Scientist: The target is protein HMF1 from Saccharomycetales: MKQVTWEQVGQKFNPILSPAYISNGLVLSSGSVGVRSDGVVAETAAEQTTLAIENMKTVLEKSGSNLNKVVKVLLFITDEKDSKVVNEVYHKYFPHSPARSCVIVKFPSTSLKVELECVAEVV

The starting antibody Fv, numbered sequentially along each chain, is: VH: QVQLVQSGAEVKKPGASVKVSCKAFGYTFTHGSIHWVRQAPGQGLEWVGWINLELGNENYAQKFQGRVTMTRDTSISTAYMELSRLRSDDTAVYYCARYASGGKLSVIWGQGTMVTVSS VL: DIQMTQSPSSVSASVGDRVTIACRASESVSKYLNWYQQRPGKAPQLLIYAATILQSGVPSRFSGSGSGTDFTLTINSLQPEDFATYYCQQTLSVPNTFGGGTKLEIK

Structure prediction before any mutation:
């Protein structure tokens, strides 16, 4: 198994977790959230979904994979009322419909509305 | 009225560290990011990095990586920037600025903290 | 890193003049471009974000245009309070780099 490092994905070192691990031809990613490059969390669930998936895409590409190779997603949202708009954005990125669970959670941050993690095949 | 108040001027020797504080008044210190930007005498603005106030994650410019640490204490509405192994070319005014969105971008600046590094 | 180049580095103008300041990015920053005004001895202030949108309270004589790599700040009918240094900043990617500044002086 191989750790993907924070340096490889262009992010600050965090000793608690890795952005991803590669094992047996699979990339197993940490959760991605909808934060902009100026450090501000996007306002709406739709915007956060777009940014979270774009941030996940970056991790996958630095890990030898891409969004088209995603086979499993965990989707976390904070409000059931956001489910429709989140799925509309989600489907544009995942038209091949990977296996998925979606659960309603609380995040430690009240700004966060959406988080995704995935399993993808190495290209 | 929202404002950011920074700690006072500091004079340091090369090799020392400095920790500048940035305290928020007139709003809740829970959303957005605090950016740190410096300006050497007679020079332009240089981005140092940011910290997200709610998440606590950070990003730094490459030239400061390994020398700068940004933190925040939400219980007292205060952000901090610590710069270590100071050099004479670190002499600058250090600004904090809060970037936040409520539909429109808001950027509010502190008054600046002069840090002088001399032997 | 995305480099931001401002031109001119300084400009002399009279009250009532129209002034245009340019900012060029080394690669596309889409619309993720802010403009700041800094008066002597003061902290910067946001004028324009998203390349074209005026911050609340900014006079309508200021305008921004551009996207991608080429951006301009225009000041119509200069006022005495407009003599300052102007900076662009991209926020598409980390580091969120600033341009070198343009000093606007009284002629």
């Amino acid at each position: 198994m191989k750790q993907v490092t924070w340096e490889q994905v262009g992010q600050k070192f965090n000793p608690i977790l890795s952005p991803a691990y590669i094992s047996n031809g699979l990339v197993l990613s940490s959760g991605s959230v909808g934060v902009r490059s100026d450090g501000v969390v996007a306002e709406t669930a739709a915007e956060q979904t777009t940014l979270a998936i774009e941030n996940m895409k970056t991790v996958l590409e630095k890990s030898g994979s891409n969004l088209n190779k995603v086979v499993k997603v965990l989707l976390f949202i904070t409000d059931e009322k956001d489910s429709k708009v989140v799925n509309e954005v989600y489907h544009k990125y995942f038209p091949h419909s990977p296996a998925r669970s979606c659960v309603i959670v609380k995040f430690p941050s009240t700004s966060l509305k959406v988080e995704l993690e995935c399993v993808a095949e190495v290209v | 009225q929202v404002q950011l108040v920074q700690s006072g001027a500091e004079v340091k020797k090369p090799g020392a560290s400095v920790k500048v504080s940035c305290k928020a008044f007139g709003y809740t210190f829970t959303h957005g990011s605090i950016h740190w930007v410096r300006q050497a005498p007679g020079q332009g603005l240089e981005w140092v990095g940011w910290i997200n106030l709610e998440l606590g994650n950070e990003n730094y410019a490459q030239k400061f990586q390994g020398r700068v640490t940004m933190t925040r204490d939400t219980s007292i509405s205060t952000a901090y920037m610590e710069l270590s192994r100071l050099r004479s070319d670190d002499t600058a005014v250090y600004y904090c600025a809060r970037y936040a969105s409520g539909g429109k971008l808001s950027v509010i600046w502190g008054q600046g903290t002069m840090v002088t590094v001399s032997s | 890193d995305i480099q931001m180049t401002q031109s001119p580095s300084s400009v002399s103008a009279s009250v009532g003049d129209r002034v245009t300041i340019a900012c060029r990015a080394s690669e596309s920053v889409s619309k993720y471009l802010n403009w700041y005004q800094q008066r002597p001895g003061k902290a910067p202030q946001l004028l324009i974000y998203a390349a074209t949108i005026l911050q609340s309270g900014v006079p309508s004589r200021f305008s921004g245009s551009g996207s991608g790599t080429d951006f301009t700040l225009t000041i119509n009918s200069l006022q005495p309070e407009d003599f300052a240094t102007y900076y662009c900043q991209q926020t598409l990617s980390v580091p969120n780099t600033f341009g070198g500044g343009t000093k606007l002086e009284i002629k």

Colleague: Every structure and effect described here comes from a computed prediction of the interface, not from measurement.

Scientist: The first step puts histidine in place of light Asn96, in CDR-L3. Is that a gain, a loss or neutral for binding?

Colleague: A predicted loss. Light Asn96 just grazes target Ser37 and Asp38, and with histidine the complex cannot be placed reliably. The ring may fit poorly so close to that target loop. The starting design remains the template, the best so far, on which the next mutation is made.

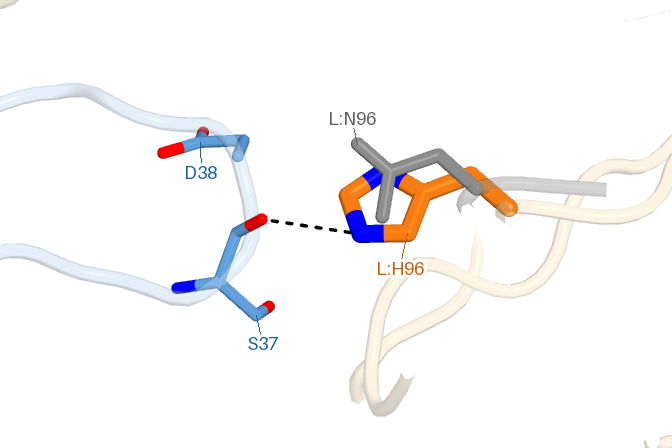
Histidine in place of light Asn96, with the old side chain gray, the new one orange, and target Ser37 and Asp38 blue. Here and below, any dashes link polar atoms that lie close in one sampled model; the text counts only contacts that most of the models share.

Scientist: Suppose CDR-H1 has threonine in place of heavy Ser33 and asparagine in place of heavy His35. Would it be a poorer binder?

Colleague: Yes, it is predicted to be poorer. Both original residues hydrogen-bond to the backbone of target Asp38, while the serine rests against target Gly39 and the histidine against Asp38 itself. The variant has no dependable pose. Bonds to a backbone need precise geometry, which an added methyl or a shorter side chain could upset, but neither mutation can be blamed alone. Both are dropped.

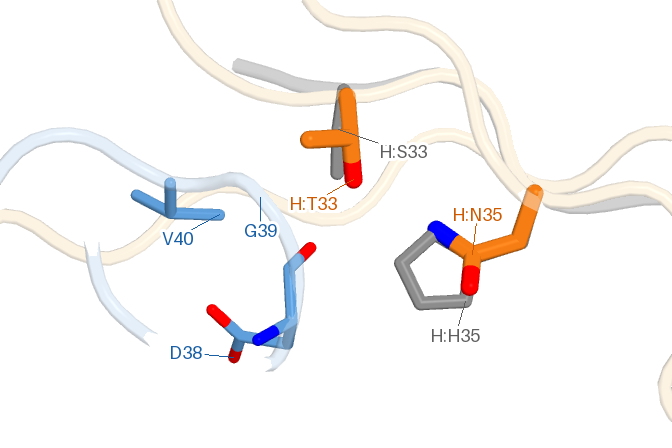
Threonine in place of heavy Ser33 and asparagine in place of heavy His35, laid onto the template's pose beside target Asp38, Gly39 and Val40.

Scientist: Is binding gained or reduced with serine in place of heavy Gly103, in CDR-H3?

Colleague: Neither; predicted binding is about the same. The glycine backbone hydrogen-bonds to target Glu43, whereas serine only brushes that residue. This suggests the bond is not essential here. The template keeps glycine.

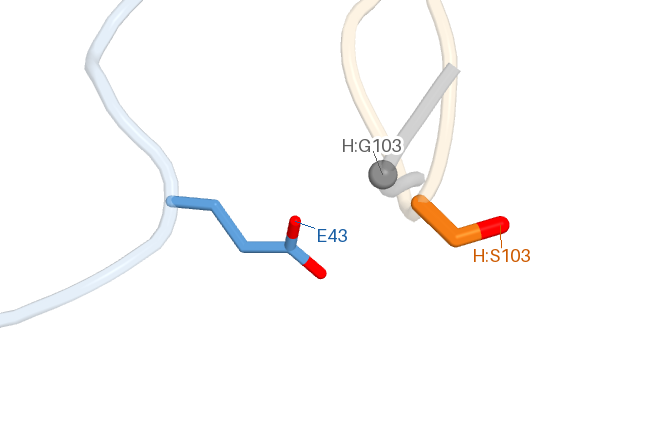
Serine in place of heavy Gly103, beside target Glu43.

Scientist: Is it bad news for binding to have methionine in place of heavy Glu58, in CDR-H2, along with tyrosine in place of heavy Gly103?

Colleague: Yes, the prediction is bad news. Heavy Glu58 lies against target Lys12 and forms a salt bridge that uncharged methionine cannot make. Tyrosine adds a large ring where glycine bonds to target Glu43. Lost charge pairing or crowding could be responsible, but the new pose is uncertain and the two effects cannot be separated. The template stands.

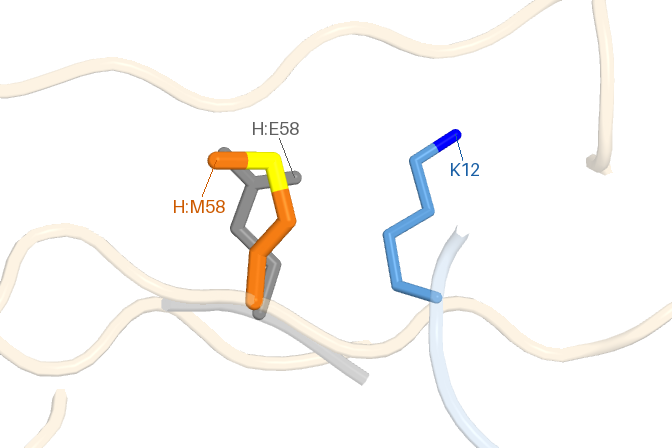
Methionine in place of heavy Glu58, beside target Lys12.

Scientist: Does asparagine in place of light Thr91, in CDR-L3, favour or disfavour binding?

Colleague: It disfavours predicted binding. The threonine sits against target Asp38, and its backbone hydrogen-bonds to target Ser37. No trustworthy arrangement emerges for asparagine. It is more polar and lacks threonine's branch next to the backbone, so it may fit this spot less snugly. Threonine stays.

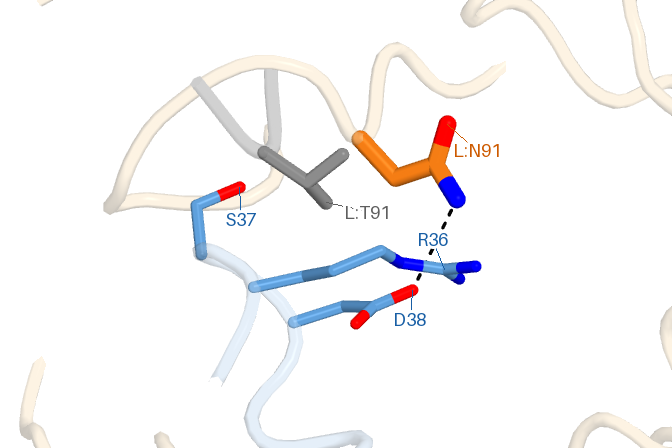
Asparagine in place of light Thr91, with target Arg36, Ser37 and Asp38.

Scientist: How would you label tyrosine in place of light Asn96: gain, loss or neutral?

Colleague: A computed loss, so the template is unchanged. Asparagine's faint contact with target Ser37 and Asp38 gives way to a pose too uncertain to read. Histidine and tyrosine both do worse, which suggests that a light touch here does not mean there is room for a ring.

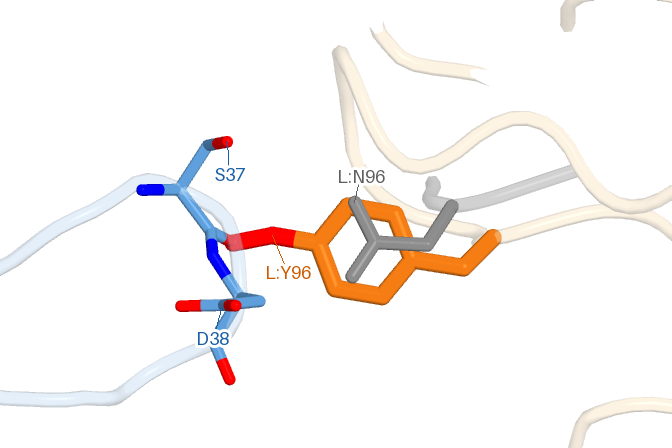
Tyrosine in place of light Asn96, with target Ser37 and Asp38.

Scientist: Suppose serine is in place of light Ile53, in CDR-L2. Would binding be poorer?

Colleague: No, it is predicted to be better. Neither residue keeps in contact with the target, so the contacts do not explain why the small polar side chain does better than the hydrophobic one. This variant becomes the template.

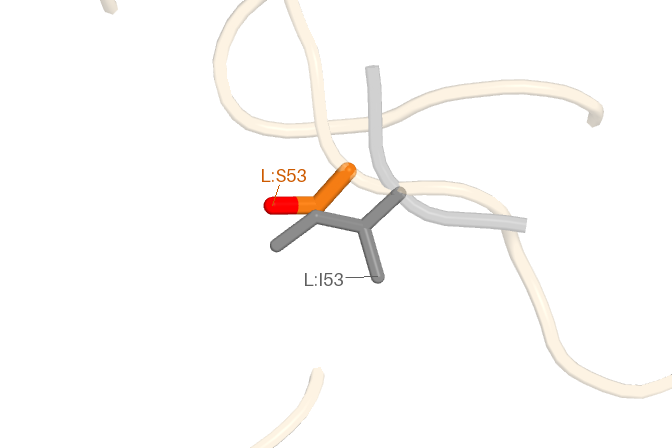
Serine in place of light Ile53, with no target residue near enough to draw.

Scientist: Is binding gained or reduced with leucine in place of heavy Ser101, in CDR-H3?

Colleague: Gained, and by a large predicted margin. Serine hardly reaches target Val40, while leucine nestles against target Arg36, Val40 and Glu43. Arginine and glutamate have hydrocarbon stems beneath their charged tips, and together with valine these probably offer leucine a nonpolar patch. The gain comes even though the backbones of light Thr91 and Ser93 lose their hydrogen bonds to target Ser37. Leucine joins the template.

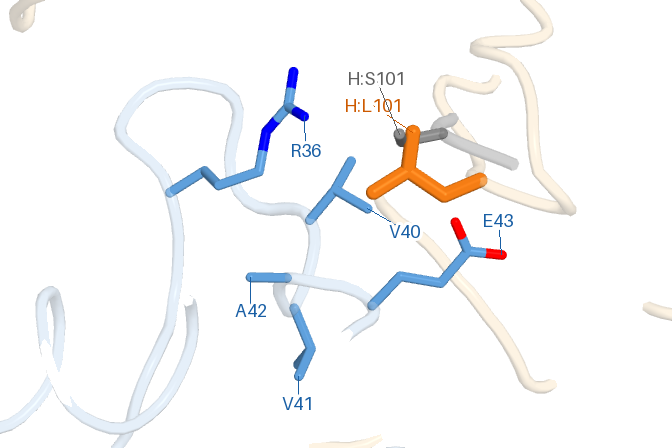
Leucine in place of heavy Ser101, with target Arg36 and Val40 through Glu43.

Scientist: Is proline in place of heavy Leu53, in CDR-H2, bad news for binding?

Colleague: No, it is good news in the prediction. Neither residue has a lasting contact with the target, but elsewhere the light Ser93 backbone regains its hydrogen bond to target Ser37, and light Asn96 now bonds to that serine too. Proline restricts the backbone and may steady CDR-H2, though any link to the light chain would be indirect. The proline is carried forward.

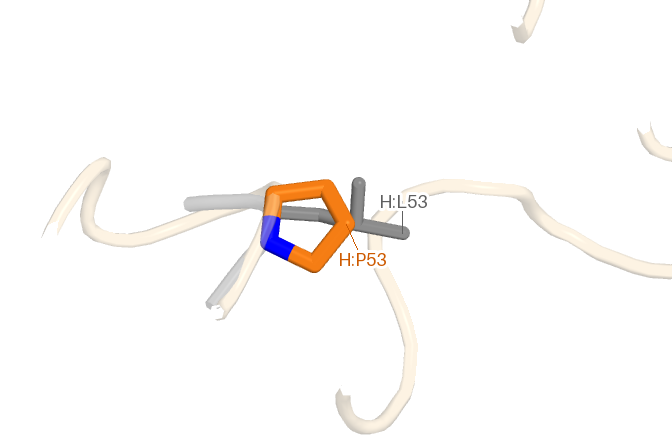
Proline in place of heavy Leu53, with no target residue close enough to show.

Scientist: Comment on whether glycine in place of heavy Leu101 favours or disfavours binding.

Colleague: It strongly disfavours modelled binding. Leucine's packing against target Arg36, Val40 and Glu43 disappears. The new glycine's backbone hydrogen-bonds to target Arg36, and that of heavy Gly102 to target Arg36 and Glu43, yet these bonds apparently fail to compensate. With serine and glycine both far behind leucine, nonpolar bulk seems to be what counts here. The template keeps leucine.

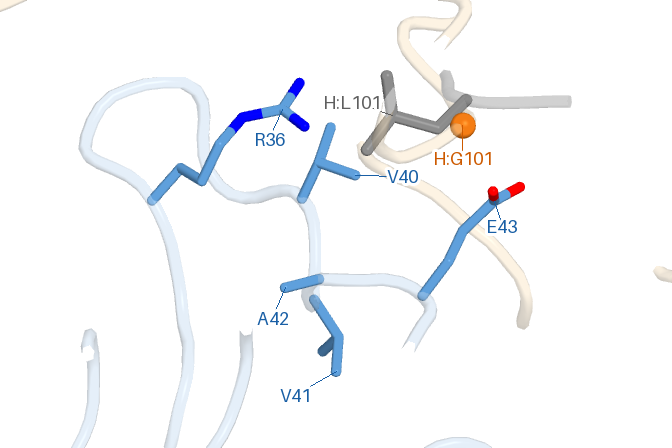
Glycine in place of heavy Leu101, with target Arg36 and Val40 through Glu43.

Scientist: This step puts arginine in place of heavy Trp50, in CDR-H2. Gain, loss or neutral?

Colleague: A large predicted loss. Tryptophan lies across target Ser37, Asp38 and Gly39 and hydrogen-bonds to the backbone of that serine. Arginine might look like a partner for the aspartate, but it yields no reliable pose. A flexible, charged chain probably cannot replace a broad, rigid ring that supplies both surface and a well-placed hydrogen bond. Tryptophan stays.

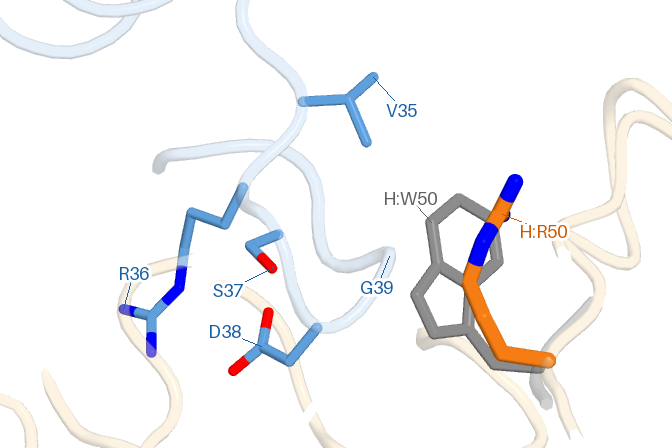
Arginine in place of heavy Trp50, laid onto the template's pose beside target Val35 through Gly39.

Scientist: Suppose the same CDR has tyrosine in place of heavy Glu54. Would that make a poorer binder?

Colleague: Yes, a far poorer one is expected. Glutamate sits against target Ser109 and hydrogen-bonds to target Ser109 and Ser111, as well as to the backbone of target Thr110 and Ser111. A compact carboxylate can accept bonds from hydroxyls and backbone amides together, which a bulky, neutral tyrosine is unlikely to match. The variant's placement is unresolved, and the template retains glutamate.

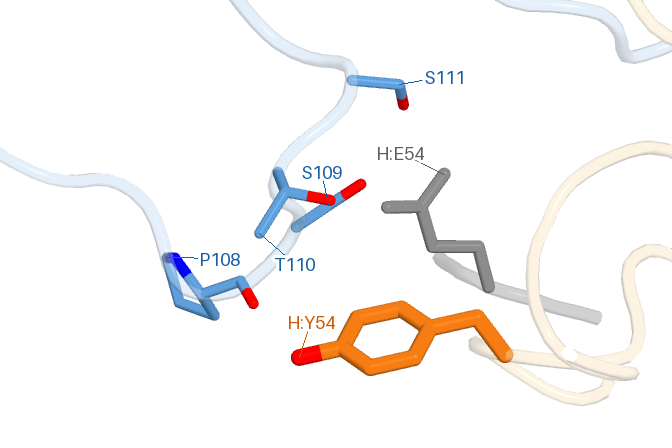
Tyrosine in place of heavy Glu54, with target Pro108, Ser109, Thr110 and Ser111.

Scientist: With serine in place of light Asn96, is binding gained or reduced?

Colleague: Greatly reduced, by prediction. In this template the asparagine hydrogen-bonds to target Ser37, whereas the shorter serine makes no consistent contact. Light Thr91 also stops resting on target Asp38, and the light Ser93 backbone loses its bond to target Ser37. Since the larger rings lose too, asparagine seems to offer suitable reach without excess bulk. It stays.

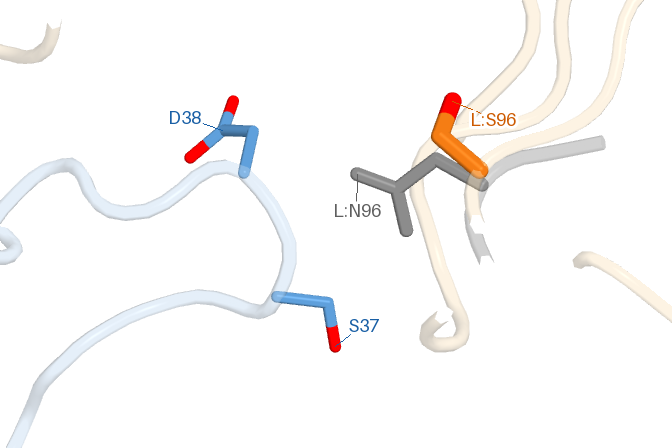
Serine in place of light Asn96, with target Ser37 and Asp38.

Scientist: Would histidine in place of heavy Asn59, in CDR-H2, be bad news?

Colleague: No, neither good nor bad for predicted binding. Asparagine only skims target Gly10 and Gln11, while histidine hydrogen-bonds to the glycine's backbone and leans on the glutamine. The added contacts bring no clear benefit, perhaps because they merely replace contacts with water. The mutation is not kept.

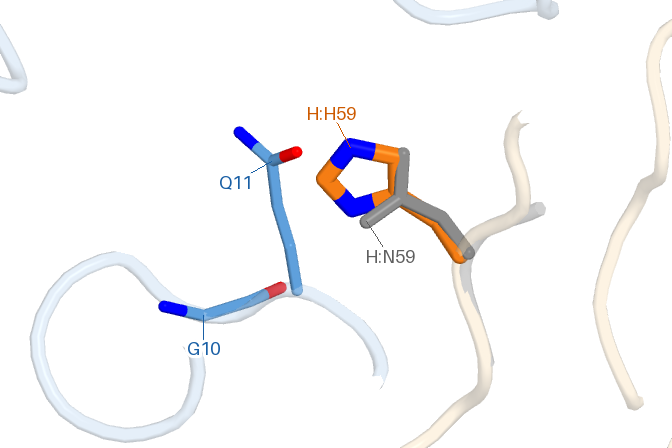
Histidine in place of heavy Asn59, with target Gly10 and Gln11.

Scientist: Take lysine in place of heavy His31, in CDR-H1, with methionine in place of heavy Asn57, in CDR-H2. Does the pair favour or disfavour binding?

Colleague: It favours predicted binding. Neither histidine nor lysine at heavy position 31 engages the target steadily, and nor does heavy Asn57. Methionine, longer and nonpolar, reaches target Val35, while light Asn96 gives up a hydrogen bond to target Ser37. The new hydrophobic contact is a plausible cause, but neither mutation is tested alone. Both enter the template.

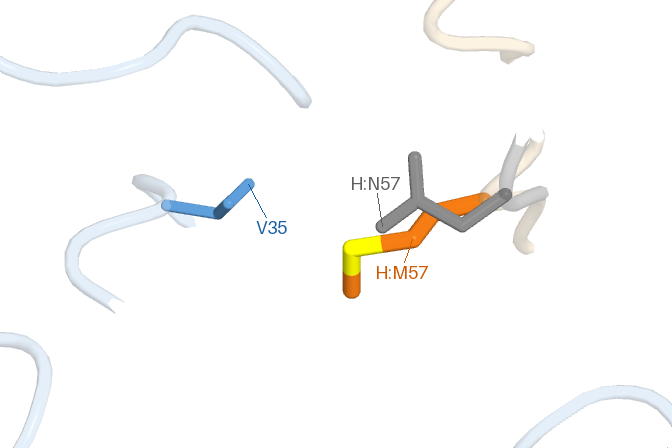
Methionine in place of heavy Asn57, beside target Val35.

Scientist: Which design is best overall?

Colleague: This latest template, with light Ser53 and heavy Lys31, Pro53, Met57 and Leu101. It is predicted to bind far better than the start, and its interface is modelled with confidence. Its sequence is: VH: QVQLVQSGAEVKKPGASVKVSCKAFGYTFTKGSIHWVRQAPGQGLEWVGWINPELGMENYAQKFQGRVTMTRDTSISTAYMELSRLRSDDTAVYYCARYALGGKLSVIWGQGTMVTVSS VL: DIQMTQSPSSVSASVGDRVTIACRASESVSKYLNWYQQRPGKAPQLLIYAATSLQSGVPSRFSGSGSGTDFTLTINSLQPEDFATYYCQQTLSVPNTFGGGTKLEIK

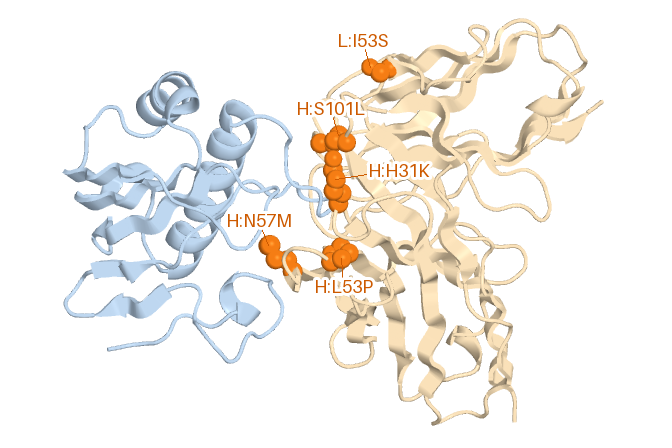
The whole final complex, with the target pale blue, the binder pale orange and the side chains that differ from the start as orange spheres.

Scientist: What does this target want from a binder?

Colleague: The predictions favour a close fit around target Ser37, Asp38 and Gly39. Heavy Trp50 covers that loop with its ring, and heavy Ser33, His35 and Asn52 hydrogen-bond to its backbone. The backbone of light Thr91 through Ser93 bonds to target Ser37, and in the final complex light Asn96 bonds to that serine's backbone.

Around this centre, they favour nonpolar bulk at heavy 101, against target Arg36, Val40 and Glu43, and a carboxylate at heavy 54, facing target Ser109 through Ser111. An acid at heavy 58 for target Lys12 and methionine at heavy 57 for target Val35 also look useful, though that evidence comes from paired mutations. Heavy Pro53 and light Ser53 help without steady target contact.

They disfavour shrinking heavy Leu101, trading heavy Trp50 for arginine or heavy Glu54 for tyrosine, putting asparagine at light 91, and combining threonine at heavy 33 with asparagine at heavy 35. At light 96, they favour a mid-sized amide over either a ring or a shorter side chain.